Substitutions in a nanobody designed against a DUF2203 domain-containing protein

The target was a DUF2203 domain-containing protein from the Bacteroidota/Chlorobiota group.

Target sequence: MRTFATAMQYHHVIHFMLAEAQAMLPQVIATLTEIRDLKHELDERGYDIRGHRYFTSLGTNGTAAYPPNVDKIIQLHQGLISQGVQVKDIEIGLVDFPTLRRNGEEVYLCFKLGEESIEYWHSIEDGFPGRQALDTL

Starting nanobody, numbered sequentially rather than by an antibody scheme: EVQLVESGGGLVQPGGSLTLSCAASGFSVSDAATAWYRQAPGKKRELVAGYFTGGSTRYMDSVKGRFTISRDNAKNSVYLQMNSLRAEDTAVYYCAAQDLSRDGKAYWGQGTLVTVSS

This is the structural model for those sequences.
């Protein structure tokens, strides 16, 4: 029988302080921007990345050629994940950083491409629509 | 089956050193975020050190410069080198791992006790 307190209040094994997440933000923005630009080129070619196996279980959309932009998008996406960034939507550049509130609750610091800095958080359950200002963190 | 097995805990004098080991099975540590947590009596479990999949590390402030987390992919293991130990470092130390590309579930070891006392 295990007698230690489990980490069942945590979904993630590593949490960021706000300052750490803010410090990462310039490289996160650059990466999200490159993903968006590459995605735009794919859209102009008529390639639907949503059918690609890496981003969905459905696989490719049946095009004859596998554009090299898809490999680069996958590489950039994986680069964010490997640094602990939760990529929630590559279309709008939505990312979350796991963090802990002062009361010990596990939540996400939330950033969307186009914003100047990390200014919001939300509960794991509420997601992006439930964003709250950092002064309530 | 995913397992994490900690070892290397024990009794040590203040100023001493210990190396904690965490042997992983059922997944590759190179694909996972790994971390050391500790829990002292009457306190909440706290993150001591983290090792992101991409190789970045982070540490709680009170252990910076004294503790080093490392990963050995060939041995499928994670380590915590603890130097300049203090009485307040006394705790049960836990290894944790999470592979978001697999199932996203956090796995925990059973813990190893570190006691720093004269």
């Amino acid at each position: 029988m295990r007698t230690f307190a489990t980490a069942m209040q945590y979904h993630h094994v590593i949490h960021f302080m706000l300052a750490e997440a803010q410090a990462m933000l310039p490289q996160v923005i650059a990466t999200l921007t490159e993903i968006r630009d590459l995605k735009h080129e794919l859209d102009e070619r008529g390639y639907d990345i949503r059918g690609h196996r890496y981003f969905t279980s459905l696989g490719t959309n049946g095009t004859a050629a596998y554009p090299p932009n898809v490999d680069k998008i996958i590489q950039l996406h994986q680069g964010l994940i490997s640094q602990g960034v939760q990529v929630k939507d590559i279309e709008i550049g939505l990312v979350d950083f796991p963090t802990l509130r002062r009361n010990g609750e596990e939540v996400y610091l939330c950033f969307k491409l186009g914003e100047e800095s990390i200014e919001y958080w939300h509960s794991i359950e509420d997601g992006f629509p439930g964003r709250q200002a950092l002064d309530t963190l | 089956e995913v397992q994490l097995v900690e070892s290397g805990g024990g009794l040590v004098q203040p100023g001493g050193s210990l190396t904690l080991s965490c042997a992983a099975s059922g997944f590759s540590v190179s694909d996972a975020a790994t971390a050391w947590y500790r829990q002292a009596p009457g306190k909440k479990r706290e993150l001591v050190a983290g090792y992101f999949t991409g190789g970045s590390t982070r540490y709680m402030d009170s252990v910076k410069g004294r503790f080093t987390i490392s990963r050995d992919n060939a041995k499928n293991s994670v380590y915590l080198q603890m130097n300049s130990l203090r009485a307040e470092d006394t705790a049960v130390y836990y290894c944790a791992a999470q592979d978001l590309s697999r199932d996203g579930k956090a796995y925990w070891g059973q813990g190893t006790l570190v006691t720093v006392s004269s």

All structures and outcomes described here were computed, and none was measured in an experiment.

1. The first candidate carried Y51→V in the nanobody's CDR2, where the tyrosine only grazed target I14. It ranked better than the start and became the running best. Valine made equally little contact, but the pose shifted: binder T53 gained a hydrogen bond to the backbone of target S82, and binder R58 packed against target E20. The benefit was therefore probably indirect.

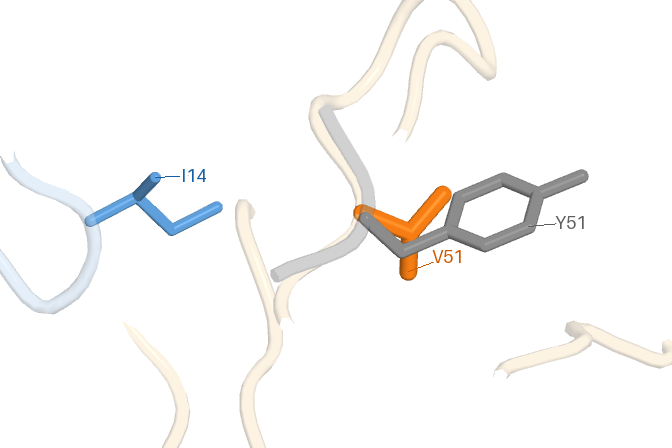
Y51→V beside target I14, with the old side chain in gray, the new one in orange and the target in blue. Here and below, any dashes link polar atoms that lie close in one sampled model; the text counts only contacts that most of the models share.

2. F52→L + G54→V altered a phenylalanine that lay against target I14, F16, Q83 and G84, and a glycine whose backbone hydrogen-bonded to that of target S82. Predicted affinity fell, and the pair was dropped. L52 kept only I14 and Q83, and V54 lost the backbone bond. Elsewhere, binder L100 and W108 gained packing, while binder A35 lost its packing on target V13 and R58 on target E20. Either substitution could have loosened the fit of CDR2.

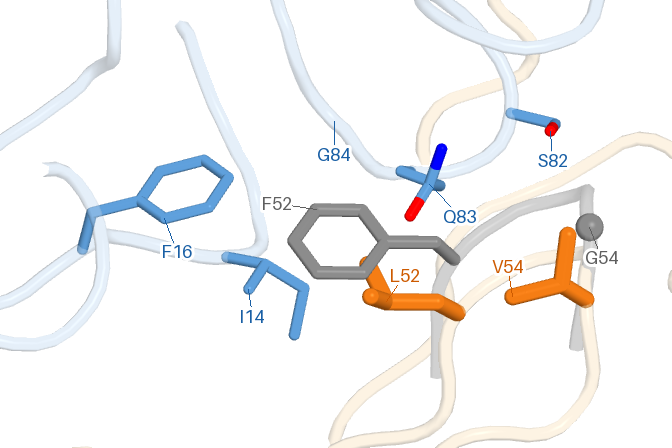
F52→L + G54→V with target I14, F16, S82, Q83 and G84.

3. In CDR3, G104→S + K105→R replaced a glycine that brushed target H11 and a lysine with no lasting target contact. This candidate ranked worse than the running best and was set aside. S104 still brushed H11, and R105 only just reached target Q9. These contacts did not explain the decline.

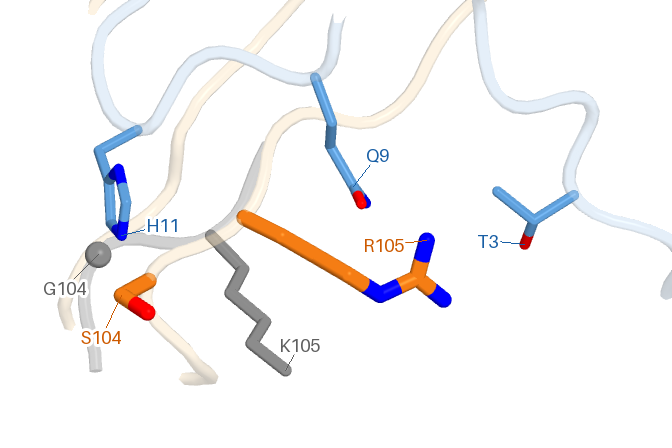
G104→S + K105→R with target T3, Q9 and H11.

4. R58→N exchanged a CDR2 arginine that packed against target I14 and E20, hydrogen-bonded to the backbone of target H15 and formed a salt bridge with E20. The substitution was predicted to be very harmful, so arginine stayed. The variant could not be placed reliably on the target. Asparagine, being short and neutral, probably supplied neither the reach nor the charge that suited this acidic site.

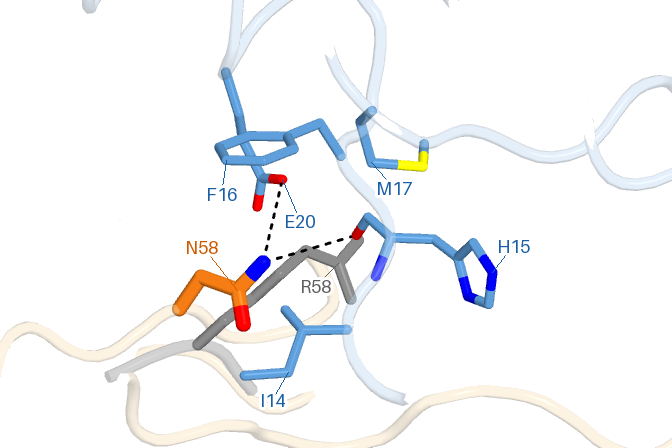
R58→N with target I14, H15, F16, M17 and E20.

5. Q98→Y concerned a CDR3 glutamine that rested on target H12 and V13 and made hydrogen bonds to H12 and the backbone of target H11. Predicted affinity fell steeply, and the running best stood. No dependable binding pose emerged. A rigid aromatic ring was probably too bulky for a site where a flexible polar side chain had approached the target backbone.

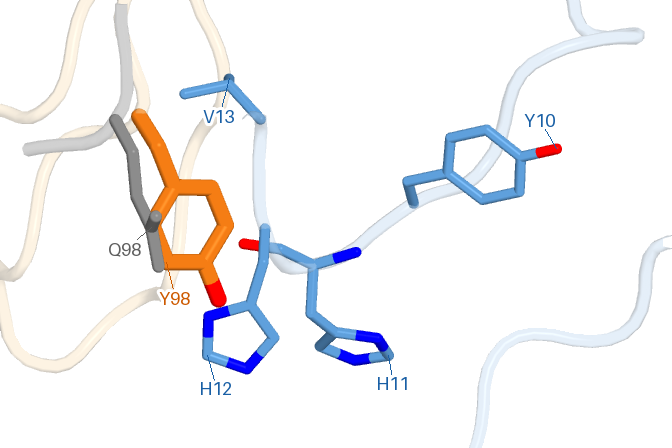
Q98→Y, laid onto the earlier design's pose, with target Y10, H11, H12 and V13.

6. F52→S + R58→K changed both the ring lying against target I14, F16, Q83 and G84 and the arginine engaging target I14, H15 and E20. The pair ranked far worse and was discarded, its position on the target being uncertain. Serine presumably gave up the ring's packing, while lysine kept the charge but lacked arginine's broad hydrogen-bonding group. The share of each could not be separated.

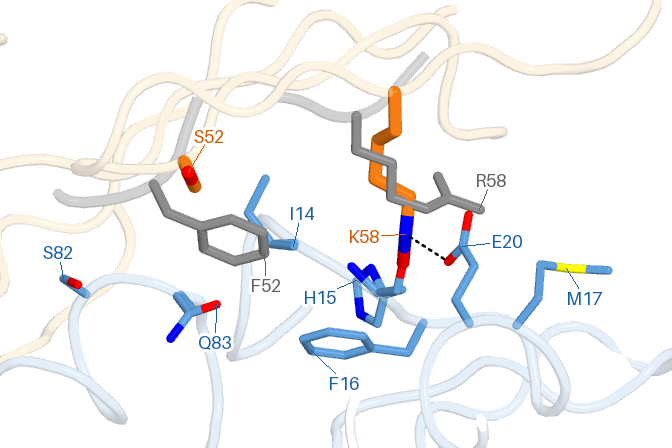
F52→S + R58→K with target I14, H15, F16, M17, E20, S82 and Q83.

7. T53→S + Q98→E replaced the threonine bonded to the backbone of target S82 and the glutamine that met target H11, H12 and V13. Predicted affinity rose, and both substitutions entered the running best. S53 now only skimmed S82. E98 kept the hydrogen bond to H12 and the packing on H12 and V13, and bonded to the backbone of V13 instead of H11. Glutamate preserves glutamine's shape, and its charge may have suited the neighbouring histidine, but neither substitution was tried alone.

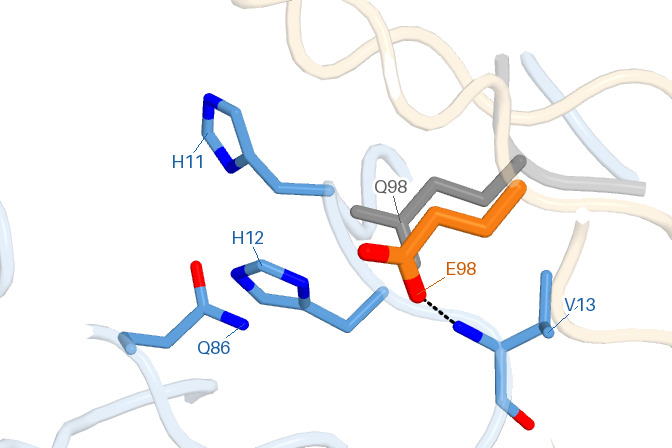
Q98→E with target H11, H12, V13 and Q86.

8. F52→N put a small amide in place of the ring that contacted target I14, F16, Q83 and G84. The candidate ranked far worse, and phenylalanine was retained. N52 made only glancing contact with target I14, S82 and Q83. Binder A35 lost its packing on target V13, although binder Y37 and W108 gained packing on target Y10 and Q9, respectively. This patch appeared to need a large nonpolar side chain.

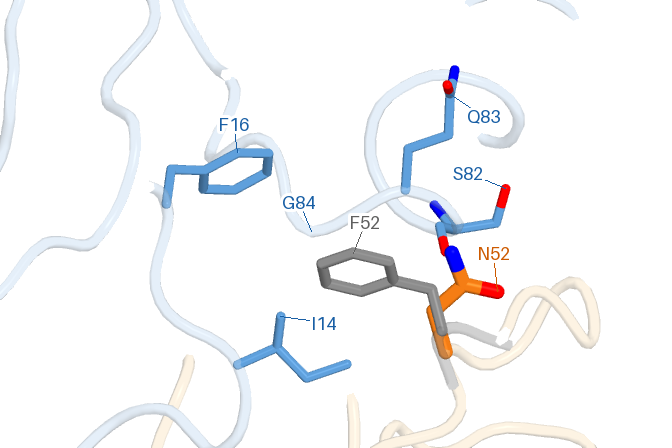
F52→N with target I14, F16, S82, Q83 and G84.

9. G104→S was next made alone, at the glycine that lightly touched target H11. It was predicted to be harmless but brought no gain, and was not carried forward. Serine touched H11 just as lightly. This suggested that K105→R, or the combination, lay behind the decline in candidate 3, although the background had since changed.

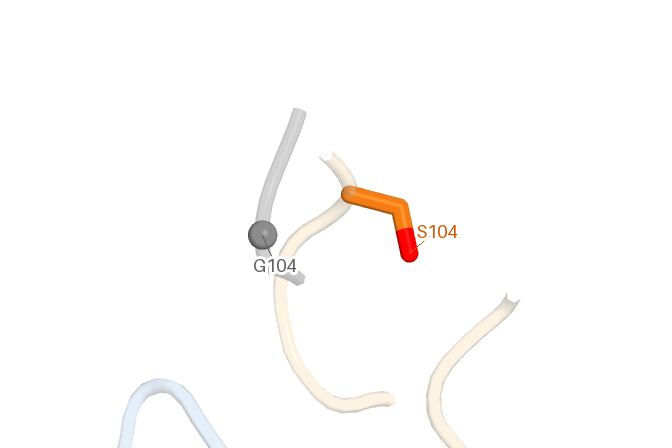
G104→S, with no target residue near enough to be drawn.

10. K105→F replaced the CDR3 lysine that had no steady partner on the target. The substitution was predicted to be helpful and joined the running best. F105 packed against target Q9, Y10 and H11, and the adjacent binder A106 gained a backbone-to-backbone hydrogen bond with Y10. The flat ring probably gave this target loop a surface to settle on, which flexible, charged lysine and arginine had not offered.

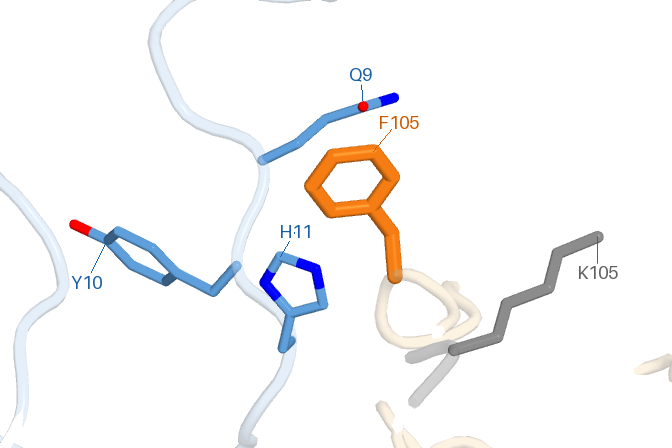
K105→F with target Q9, Y10 and H11.

11. F52→V introduced a short, branched side chain where the ring had spanned target I14, F16, Q83 and G84. A large fall in predicted affinity left the running best unchanged. V52 reached only I14 and the pose shifted, with binder G54 losing its bond to target S82 and binder R58 its packing on I14. Hydrophobic character without sufficient size was apparently not enough.

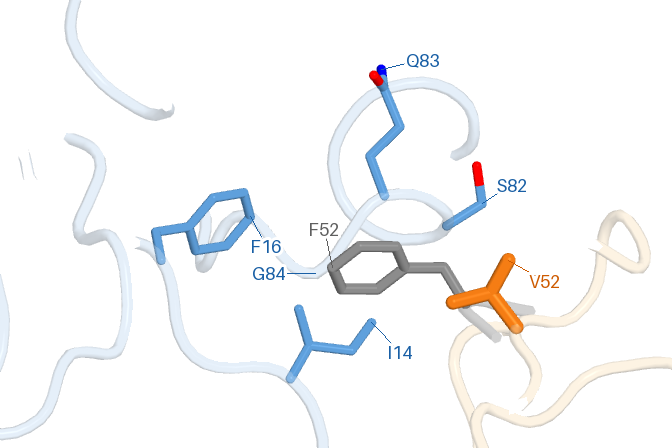
F52→V with target I14, F16, S82, Q83 and G84.

12. G104→A added a methyl group to the glycine at the edge of target H11. The candidate ranked about level with the running best, which was kept. Alanine's contact with H11 remained marginal, suggesting room for a small side chain but little for it to do.

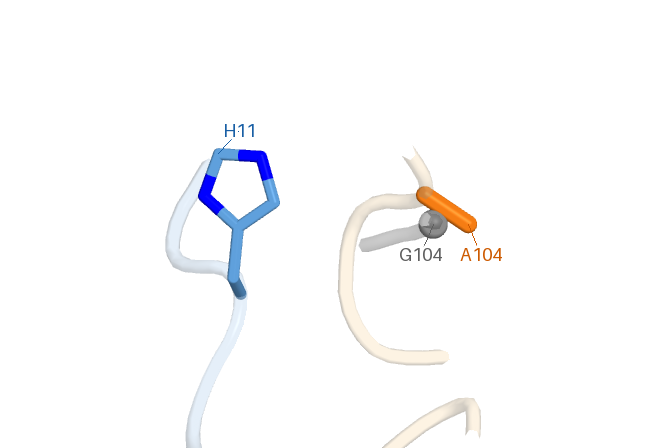
G104→A beside target H11.

13. G50→K placed a long, charged side chain at a CDR2 glycine that had scarcely touched target I14. It ranked far worse and was rejected. With no trustworthy pose to inspect, one plausible explanation was that lysine crowded the interface and brought an unpaired charge close to nonpolar I14.

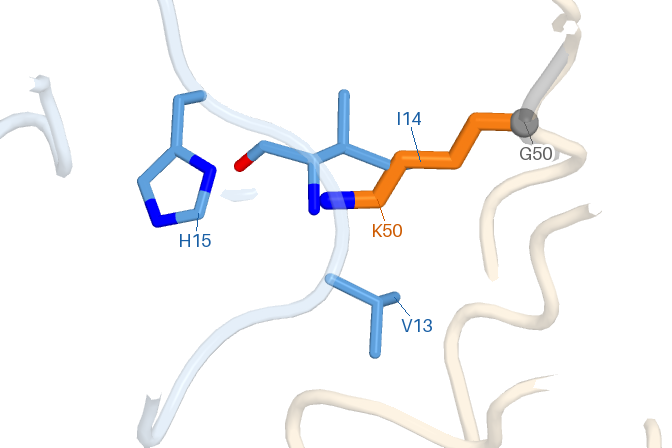
G50→K, laid onto the earlier design's pose, with target V13, I14 and H15.

14. A35→W enlarged the CDR1 alanine that sat against target V13. Predicted affinity fell sharply, so alanine remained. The modelled complex had no well-defined arrangement. Alanine's methyl group probably left just enough space for V13, which an indole ring would have taken up.

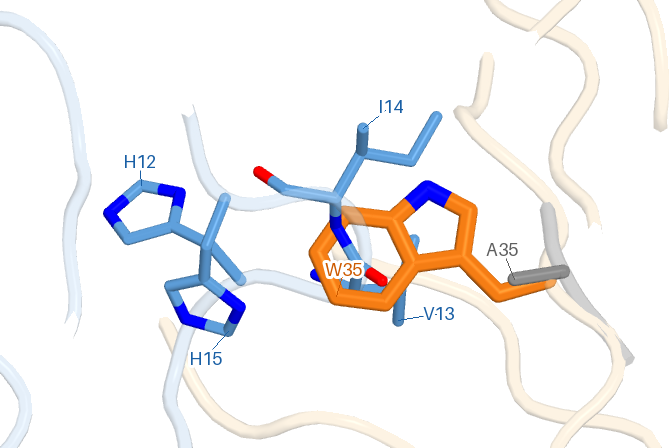
A35→W, laid onto the earlier design's pose, with target H12, V13, I14 and H15.

15. G104→S was tried again, now beside binder F105, with the glycine still grazing target H11. Predicted affinity was essentially unchanged, and glycine was kept. Serine also only grazed H11, so the neighbouring ring seemed to have created no new role for it.

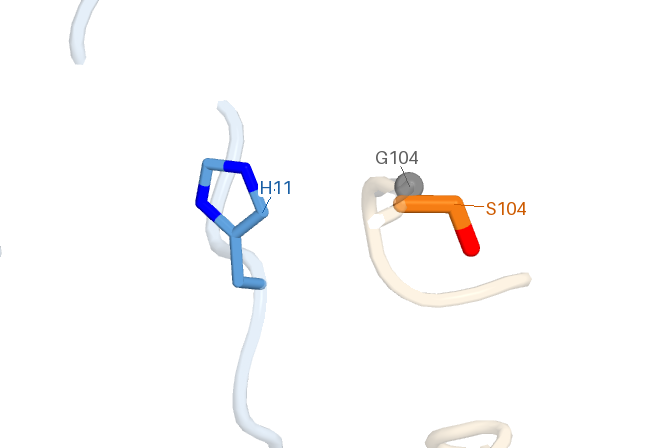
G104→S beside target H11.

16. R102→S shortened a CDR3 arginine in faint contact with target H11, I81 and Q86. The substitution was predicted to be harmless, though no improvement, and was not adopted. S102 retained only a faint contact with H11, and binder F105 lost its packing on target Y10 at no evident cost. The arginine appeared to contribute little.

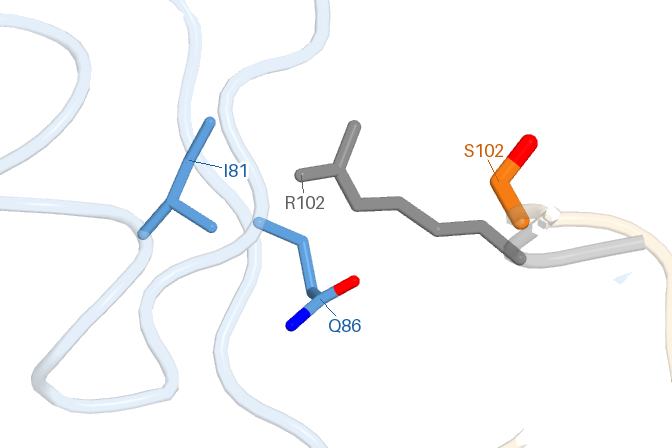
R102→S with target I81 and Q86.

The best design overall was candidate 10, which carried Y51→V + T53→S + Q98→E + K105→F. It ranked far better than the start, and its interface was predicted with confidence.

Final sequence: EVQLVESGGGLVQPGGSLTLSCAASGFSVSDAATAWYRQAPGKKRELVAGVFSGGSTRYMDSVKGRFTISRDNAKNSVYLQMNSLRAEDTAVYYCAAEDLSRDGFAYWGQGTLVTVSS

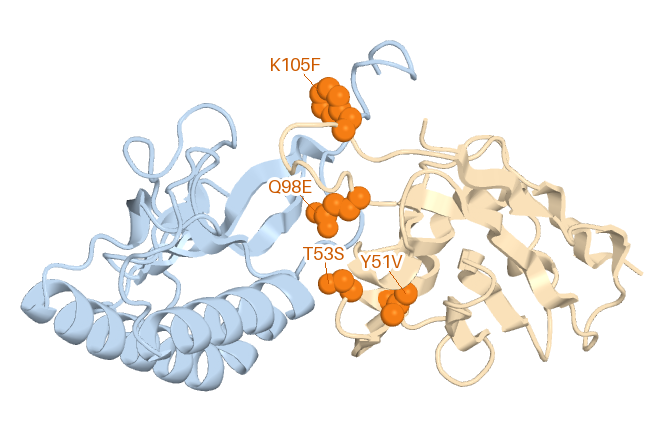
The whole final complex, with the target in pale blue, the nanobody in pale orange and the side chains that differ from the start as orange spheres.

The predictions favored a binder that followed the target loop from Q9 to F16 while also engaging target E20 and S82 to G84. In CDR2, this meant a large aromatic side chain at 52 to cover target I14, F16, Q83 and G84, and arginine at 58 to pair with E20. Binder G54 supplied a backbone hydrogen bond to target S82, and valine was preferred to tyrosine at 51, apparently through its effect on the pose. Target V13 was held by the binder's small A35 and framework Y37. In CDR3, the predictions favored a slender polar residue at 98 that could hydrogen-bond to target H12, with glutamate ranking best in the company of binder S53. They also favored phenylalanine at 105, against target Q9 to H11.

The substitutions to avoid, by the same predictions, were smaller side chains at binder position 52, loss of arginine at 58, and bulky replacements at 35, 50 or 98. Serine at 102, and serine or alanine at 104, were tolerated but offered no predicted gain in affinity.